# Antibody Fv design against a quinolinate phosphoribosyl transferase C-terminal domain-containing protein from Gammaproteobacteria

Target sequence: MIIKTLLYNKINLEADNYAQFEQMYMAEPDIIQLDKWSLEDVKKALDLLQLKQKDILLSVAGGVNKDNVSDYAKLGIRLFITSAPYYAPPEDIKVVIEKI

Starting Fv, numbered sequentially along each chain: VH: QVQLTESGPGLVAPSQSLSITCTVSGFSLTMYEIHWVRQPPGKGLEWLVVIEPDGDTDYNSALKSRLSISKDNSKSQVFLKMNSLQTDDTAMYYCARNLSLKYWGQGTTLTVSS VL: DIELTQSPATLSVTPGDSVSLSCRASQSVDINLHWYQQKSHESPRLLIKYAFQLLSGIPSRFSGSGSGTDFTLSINSVETEDFGMYFCQQTMEFPPTFGGGTKLEIK

All structures and binding effects here are computed predictions, not measurements.

## 1. Heavy-chain Asp56 and light-chain Asn32

Following glutamate in place of heavy-chain Asp56 and isoleucine in place of light-chain Asn32, the Fv is predicted to bind about as strongly as before. Neither acid reliably reaches the target, and Ile32 gives up only a faint contact with target Asn9. As the pose shifts, light-chain Thr91 meets target Leu7 and light-chain Phe52 leaves target Val96. The starting design remains the baseline.

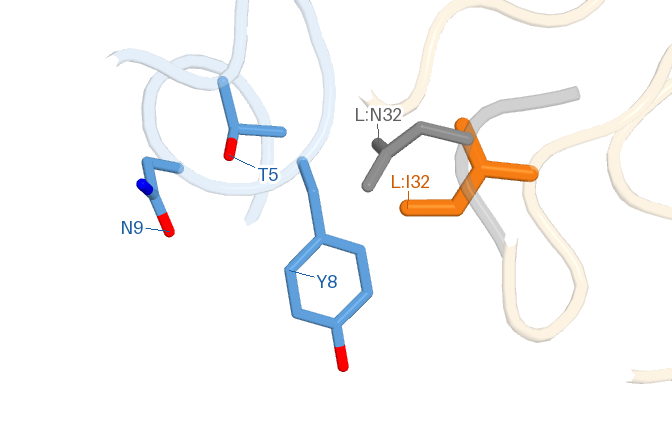
Isoleucine (orange) in place of light-chain Asn32 (gray), with target Thr5, Tyr8 and Asn9 (blue). The close-ups each come from a single predicted structure, whose polar contacts are dashed; the text goes by what most predictions agree on, which may be fewer bonds.

## 2. Light-chain Lys49 and Tyr50

If tyrosine is introduced in place of light-chain Lys49 and asparagine in place of Tyr50, predicted binding weakens sharply. Lys49 normally forms a salt bridge with target Asp30 and hydrogen-bonds to the Asp55 backbone. Tyr50 hydrogen-bonds to target Asn9 and Asp30 and lies against Ile31 and Leu57. The variant cannot be placed reliably, plausibly because both the charge and the packing are disrupted. Both mutations are dropped.

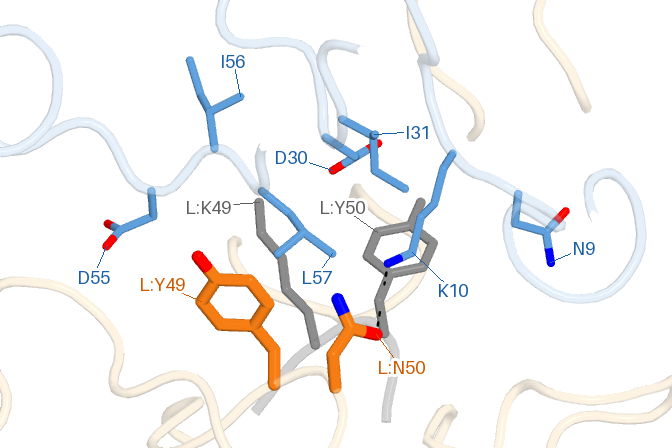
Tyrosine in place of light-chain Lys49 and asparagine in place of Tyr50, with target Asp30, Ile31, Asp55 and Leu57.

## 3. Heavy-chain Leu99 and light-chain Thr91

Asparagine in place of heavy-chain Leu99, with serine in place of light-chain Thr91, is predicted to bind more tightly than the baseline. Leu99 rests on target Asn9, whereas Asn99 rests on Lys10; position 91 stays marginal. The pose shifts and heavy-chain Lys102 gains a salt bridge with target Glu28, which may explain the gain. Neither mutation can be credited alone, and both enter the baseline.

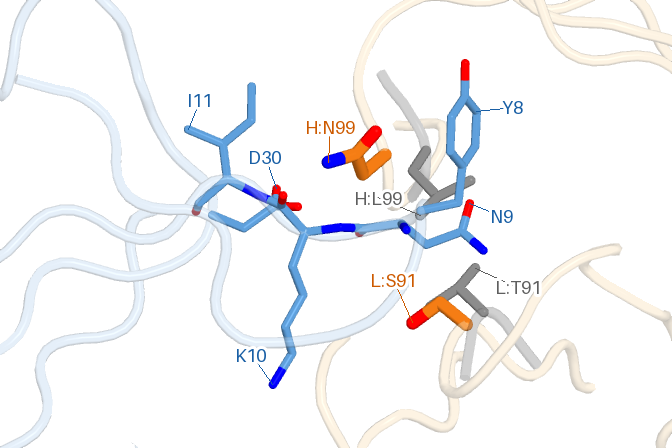
Asparagine in place of heavy-chain Leu99 and serine in place of light-chain Thr91, with target Tyr8, Asn9 and Lys10.

## 4. Light-chain Leu55

With arginine in place of light-chain Leu55, modelled binding weakens. The leucine sits against target Asp55, but the arginine only grazes it and forms no salt bridge. An opposite charge nearby seems not to repay the lost packing, and Leu55 stays.

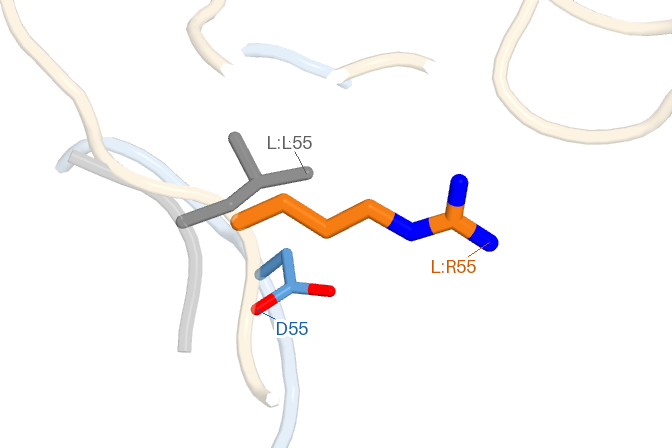
Arginine in place of light-chain Leu55, with target Asp55.

## 5. Light-chain Pro96

For the variant with serine in place of light-chain Pro96, the interface is predicted to bind about the same. Neither residue holds a lasting contact with the target. Heavy-chain Asn98 gains a hydrogen bond to target Asp30 without an evident benefit, and the baseline is unchanged.

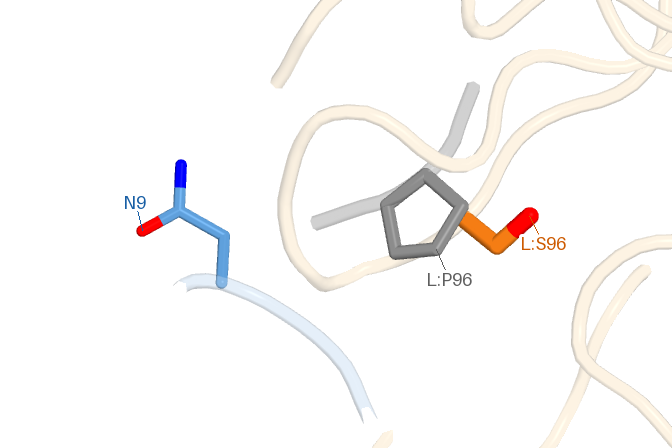
Serine in place of light-chain Pro96, with target Asn9.

## 6. Light-chain Gln53

Following isoleucine in place of light-chain Gln53, the Fv is expected to bind more weakly. This CDR-L2 glutamine hydrogen-bonds to the backbone of target Ile56 and lies against Leu57. Isoleucine's side chain cannot make that bond, but the modelled complex is too uncertain to establish a cause. The mutation is dropped.

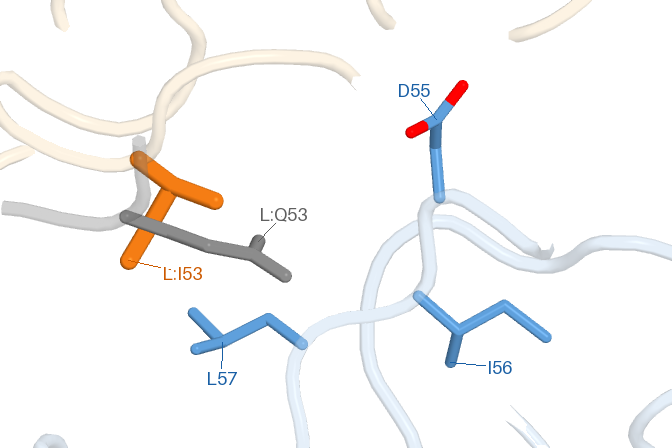
Isoleucine in place of light-chain Gln53, with target Asp55, Ile56 and Leu57.

## 7. Heavy-chain Tyr32 and light-chain Pro96

If histidine is introduced in place of both heavy-chain Tyr32 and light-chain Pro96, predicted binding improves. His32 keeps the tyrosine's hydrogen bond to the target Ala27 backbone, and His96 reaches target Asn9 with a bond proline could not make. In the shifted pose, heavy-chain Asn98 hydrogen-bonds to target Asp30 and the Glu28 backbone, while the heavy-chain Asn99 backbone also bonds to Asp30. This richer polar network probably helps, though the histidines' separate effects are unknown. Both join the baseline.

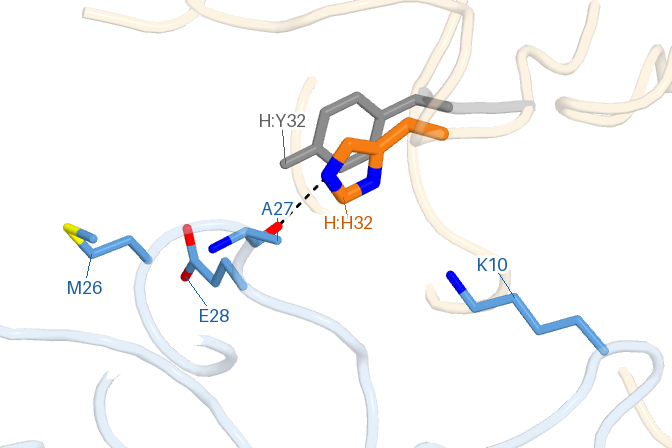
Histidine in place of heavy-chain Tyr32, with target Met26, Ala27 and Glu28.

## 8. Heavy-chain Arg97

Tyrosine in place of heavy-chain Arg97 is predicted to bind more loosely than the baseline. A salt bridge with target Glu28 gives way to a hydrogen bond to the Ala27 backbone, and heavy-chain Tyr103 stops packing against Glu28. Heavy-chain His32 gains contact with target Ala27 and light-chain Lys49 pairs with target Asp30, apparently too little to offset the lost charge. Arg97 stays.

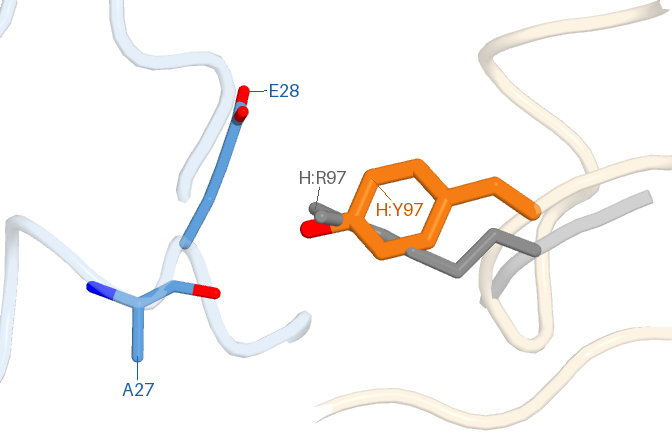
Tyrosine in place of heavy-chain Arg97, with target Ala27 and Glu28.

## 9. Light-chain Ile31 and Phe94

With arginine in place of light-chain Ile31 and valine in place of Phe94, computed binding falls steeply. Ile31 normally rests against target Leu79, and Phe94 against target Asn9. No dependable arrangement emerges for the variant. A charge beside a leucine and the loss of a broad ring could each be responsible, and neither mutation is kept.

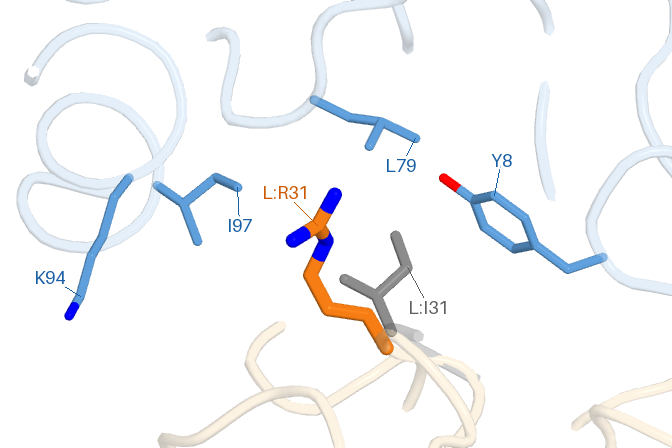
Arginine in place of light-chain Ile31, with target Tyr8, Leu79, Lys94 and Ile97.

## 10. Light-chain Gln53

For the variant with valine in place of light-chain Gln53, predicted binding is essentially unchanged. Valine still touches target Leu57 but lacks the glutamine's hydrogen bonds to the Ile56 and Leu57 backbone. Heavy-chain Lys102 and Tyr103 also lose packing against target Glu28. The glutamine's bonds thus seem dispensable, leaving isoleucine's poorer showing unexplained. The baseline stands.

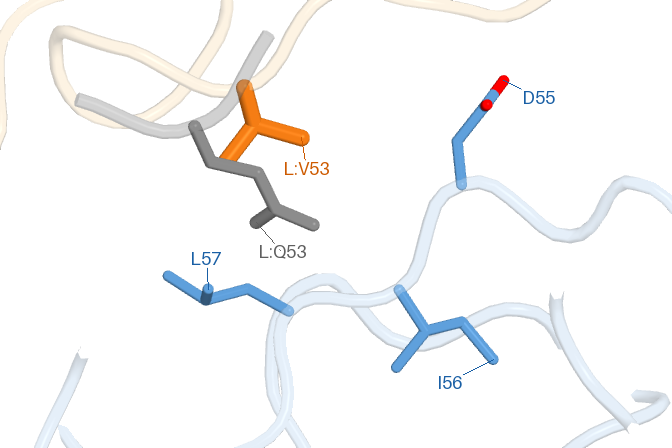
Valine in place of light-chain Gln53, with target Asp55, Ile56 and Leu57.

## 11. Light-chain Phe52

Following leucine in place of light-chain Phe52, the Fv is predicted to bind more weakly. The phenyl ring lies against target Leu57 and Arg78, whereas leucine holds no consistent contact and the pose moves. Hydrophobicity alone seems insufficient without the ring's reach and flat face. Phe52 stays.

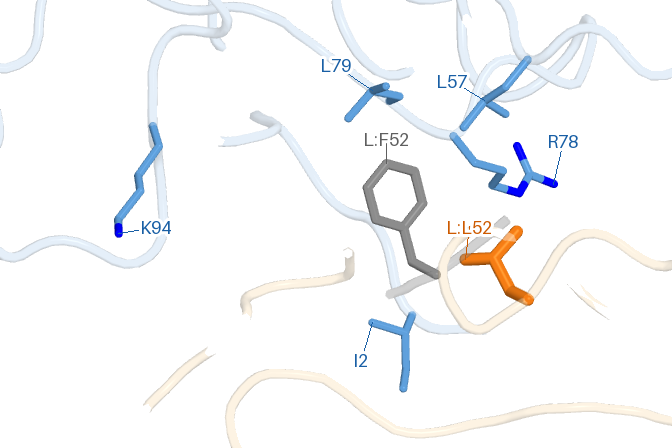
Leucine in place of light-chain Phe52, with target Leu57, Arg78 and Leu79.

## 12. Light-chain Gln53

If phenylalanine is introduced in place of light-chain Gln53, binding is expected to improve. The hydrogen bonds to the target backbone go, but packing spreads from target Leu57 across Asp55 and Ile56. Light-chain Lys49 also regains its salt bridge with target Asp30. A flat ring likely covers this strand better than the branched side chains do. Phe53 enters the baseline.

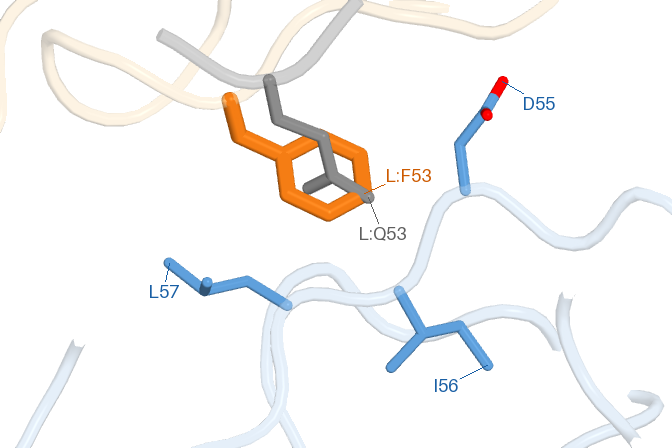
Phenylalanine in place of light-chain Gln53, with target Asp55, Ile56 and Leu57.

## 13. Light-chain Leu55

Arginine in place of light-chain Leu55, now alongside Phe53, is predicted to bind more loosely than the baseline. As in round 4, close packing against target Asp55 dwindles to a glancing contact. Heavy-chain Lys102 also loses packing against target Glu28, and light-chain Phe52 against target Val96. The repeat suggests that fit matters more than charge here, and Leu55 stays.

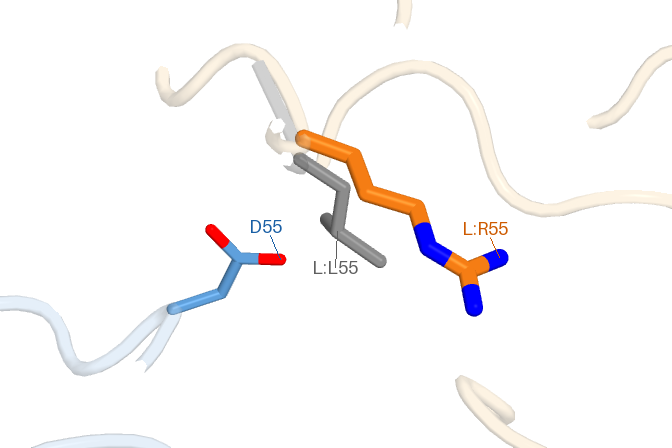
Arginine in place of light-chain Leu55, beside target Asp55.

## 14. Light-chain Ser91

With arginine in place of light-chain Ser91, modelled binding holds steady. Serine only brushes target Tyr8 and Asn9, while arginine forms a salt bridge with Asp30. The pose shifts, and heavy-chain Asn99 settles against target Asp30, but heavy-chain Asn98 loses its hydrogen bonds and Lys102 its packing against target Glu28. Gains and losses appear to cancel, so Ser91 stays.

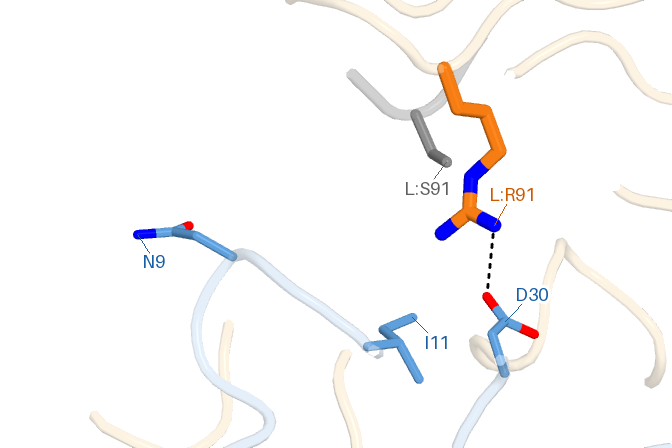
Arginine in place of light-chain Ser91, with target Asn9, Ile11 and Asp30.

## 15. Heavy-chain Ser100 and light-chain Phe52

For the variant with isoleucine in place of heavy-chain Ser100 and tyrosine in place of light-chain Phe52, predicted binding is far worse. Ser100 hydrogen-bonds to target Asp30 through both backbone and side chain; isoleucine merely lies against it. Tyr52 keeps target Arg78 but loses Leu57 and Val96. Target Asp30 also loses its bond from light-chain Tyr50 and sits close to the like-charged heavy-chain Glu33. A poorly partnered carboxylate is a plausible cause, though either mutation may contribute. Both are dropped.

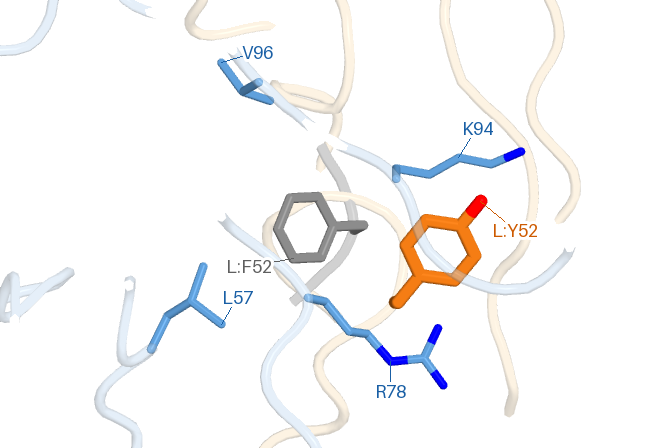
Tyrosine in place of light-chain Phe52, with target Leu57, Arg78 and Val96.

## 16. Light-chain Tyr50 and Phe53

Following proline in place of light-chain Tyr50 and arginine in place of Phe53, the Fv is predicted to bind much more weakly. Between them, the original rings cover target Asp30, Ile31 and Asp55 to Leu57, with Tyr50 also hydrogen-bonding to Asp30. The variant has no trustworthy placement. Losing both rings probably removes much of the interface, and proline may distort CDR-L2. The baseline stands.

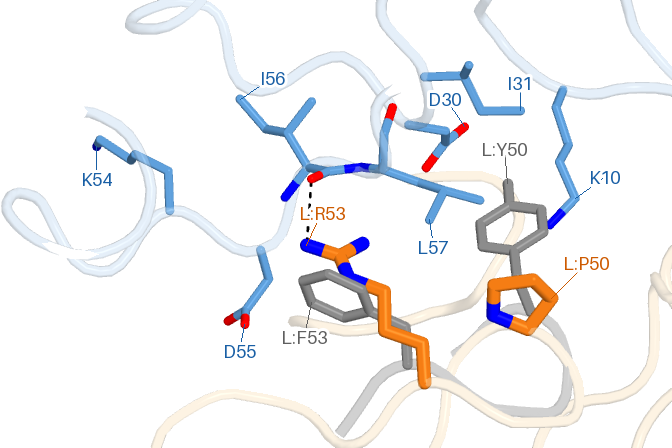
Proline in place of light-chain Tyr50 and arginine in place of Phe53, with target Asp30, Ile31, Asp55, Ile56 and Leu57.

## 17. Heavy-chain Asn99

If tyrosine is introduced in place of heavy-chain Asn99, predicted binding stays about the same. A hydrogen bond from the Asn99 backbone to target Asp30 is exchanged for packing against target Asn9 and Ile11. The trade appears even, and Asn99 stays.

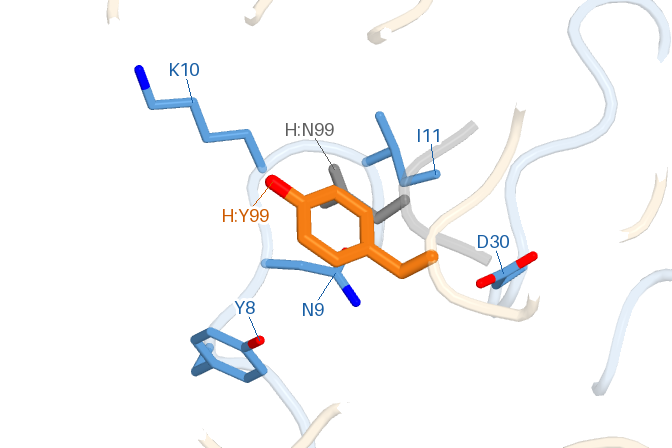
Tyrosine in place of heavy-chain Asn99, with target Asn9, Ile11 and Asp30.

## 18. Light-chain Phe53

Tyrosine in place of light-chain Phe53 is predicted to bind more tightly than the baseline. With a shift in pose, the ring still covers target Asp55, Ile56 and Leu57, and it adds a hydrogen bond to the Ile56 backbone. Tyrosine seems to combine phenylalanine's coverage with glutamine's polar contact, and it is kept.

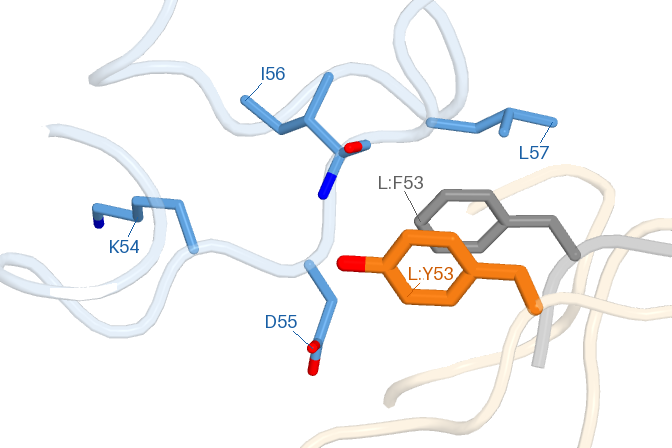
Tyrosine in place of light-chain Phe53, with target Asp55, Ile56 and Leu57.

## What the predictions favor

The best design is that of round 18, carrying heavy-chain His32 and Asn99 and light-chain Tyr53, Ser91 and His96. Its interface is confidently modelled, and it is predicted to bind far better than the starting Fv.

Final sequence: VH: QVQLTESGPGLVAPSQSLSITCTVSGFSLTMHEIHWVRQPPGKGLEWLVVIEPDGDTDYNSALKSRLSISKDNSKSQVFLKMNSLQTDDTAMYYCARNNSLKYWGQGTTLTVSS VL: DIELTQSPATLSVTPGDSVSLSCRASQSVDINLHWYQQKSHESPRLLIKYAFYLLSGIPSRFSGSGSGTDFTLSINSVETEDFGMYFCQQSMEFPHTFGGGTKLEIK

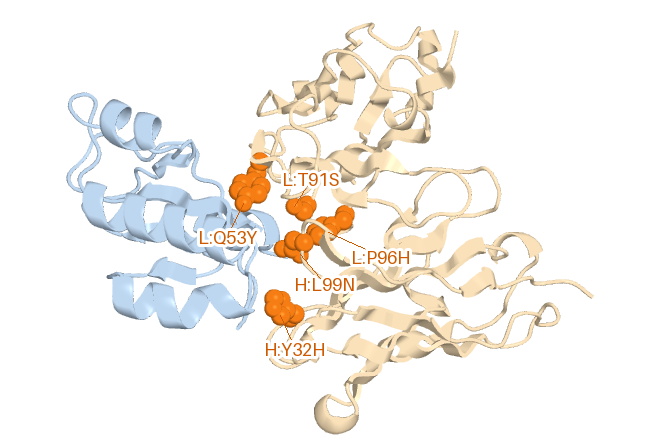
The final complex, with the target in pale blue, the Fv in pale orange and side chains that differ from the start as orange spheres.

The predictions favor positive charges and hydrogen-bond donors facing target Glu28, Asp30 and Asp55. Heavy-chain Arg97 and Lys102 and light-chain Lys49 supply the salt bridges. Heavy-chain Asn98, Ser100 and Tyr103 and light-chain Tyr50 and Ser56 supply hydrogen bonds, while heavy-chain His32 holds the target Ala27 backbone.

Around target Leu57, they favor aromatic rings at light-chain positions 50, 52 and 53, with phenylalanine at 52 and tyrosine at 53 the best of those tried. Light-chain Ile31 and Leu55 add compact nonpolar packing against target Leu79 and Asp55, respectively. Heavy-chain 99 and light-chain 91 tolerate quite different side chains.

The modelled results argue against trading these rings for aliphatic residues, removing the charge at heavy-chain 97, or putting arginine at light-chain 55. Stripping polar partners from target Asp30 also looks risky, though that evidence comes from paired mutations. An extra charge near an acid is not enough by itself: it seems to need a geometry that preserves the surrounding contacts.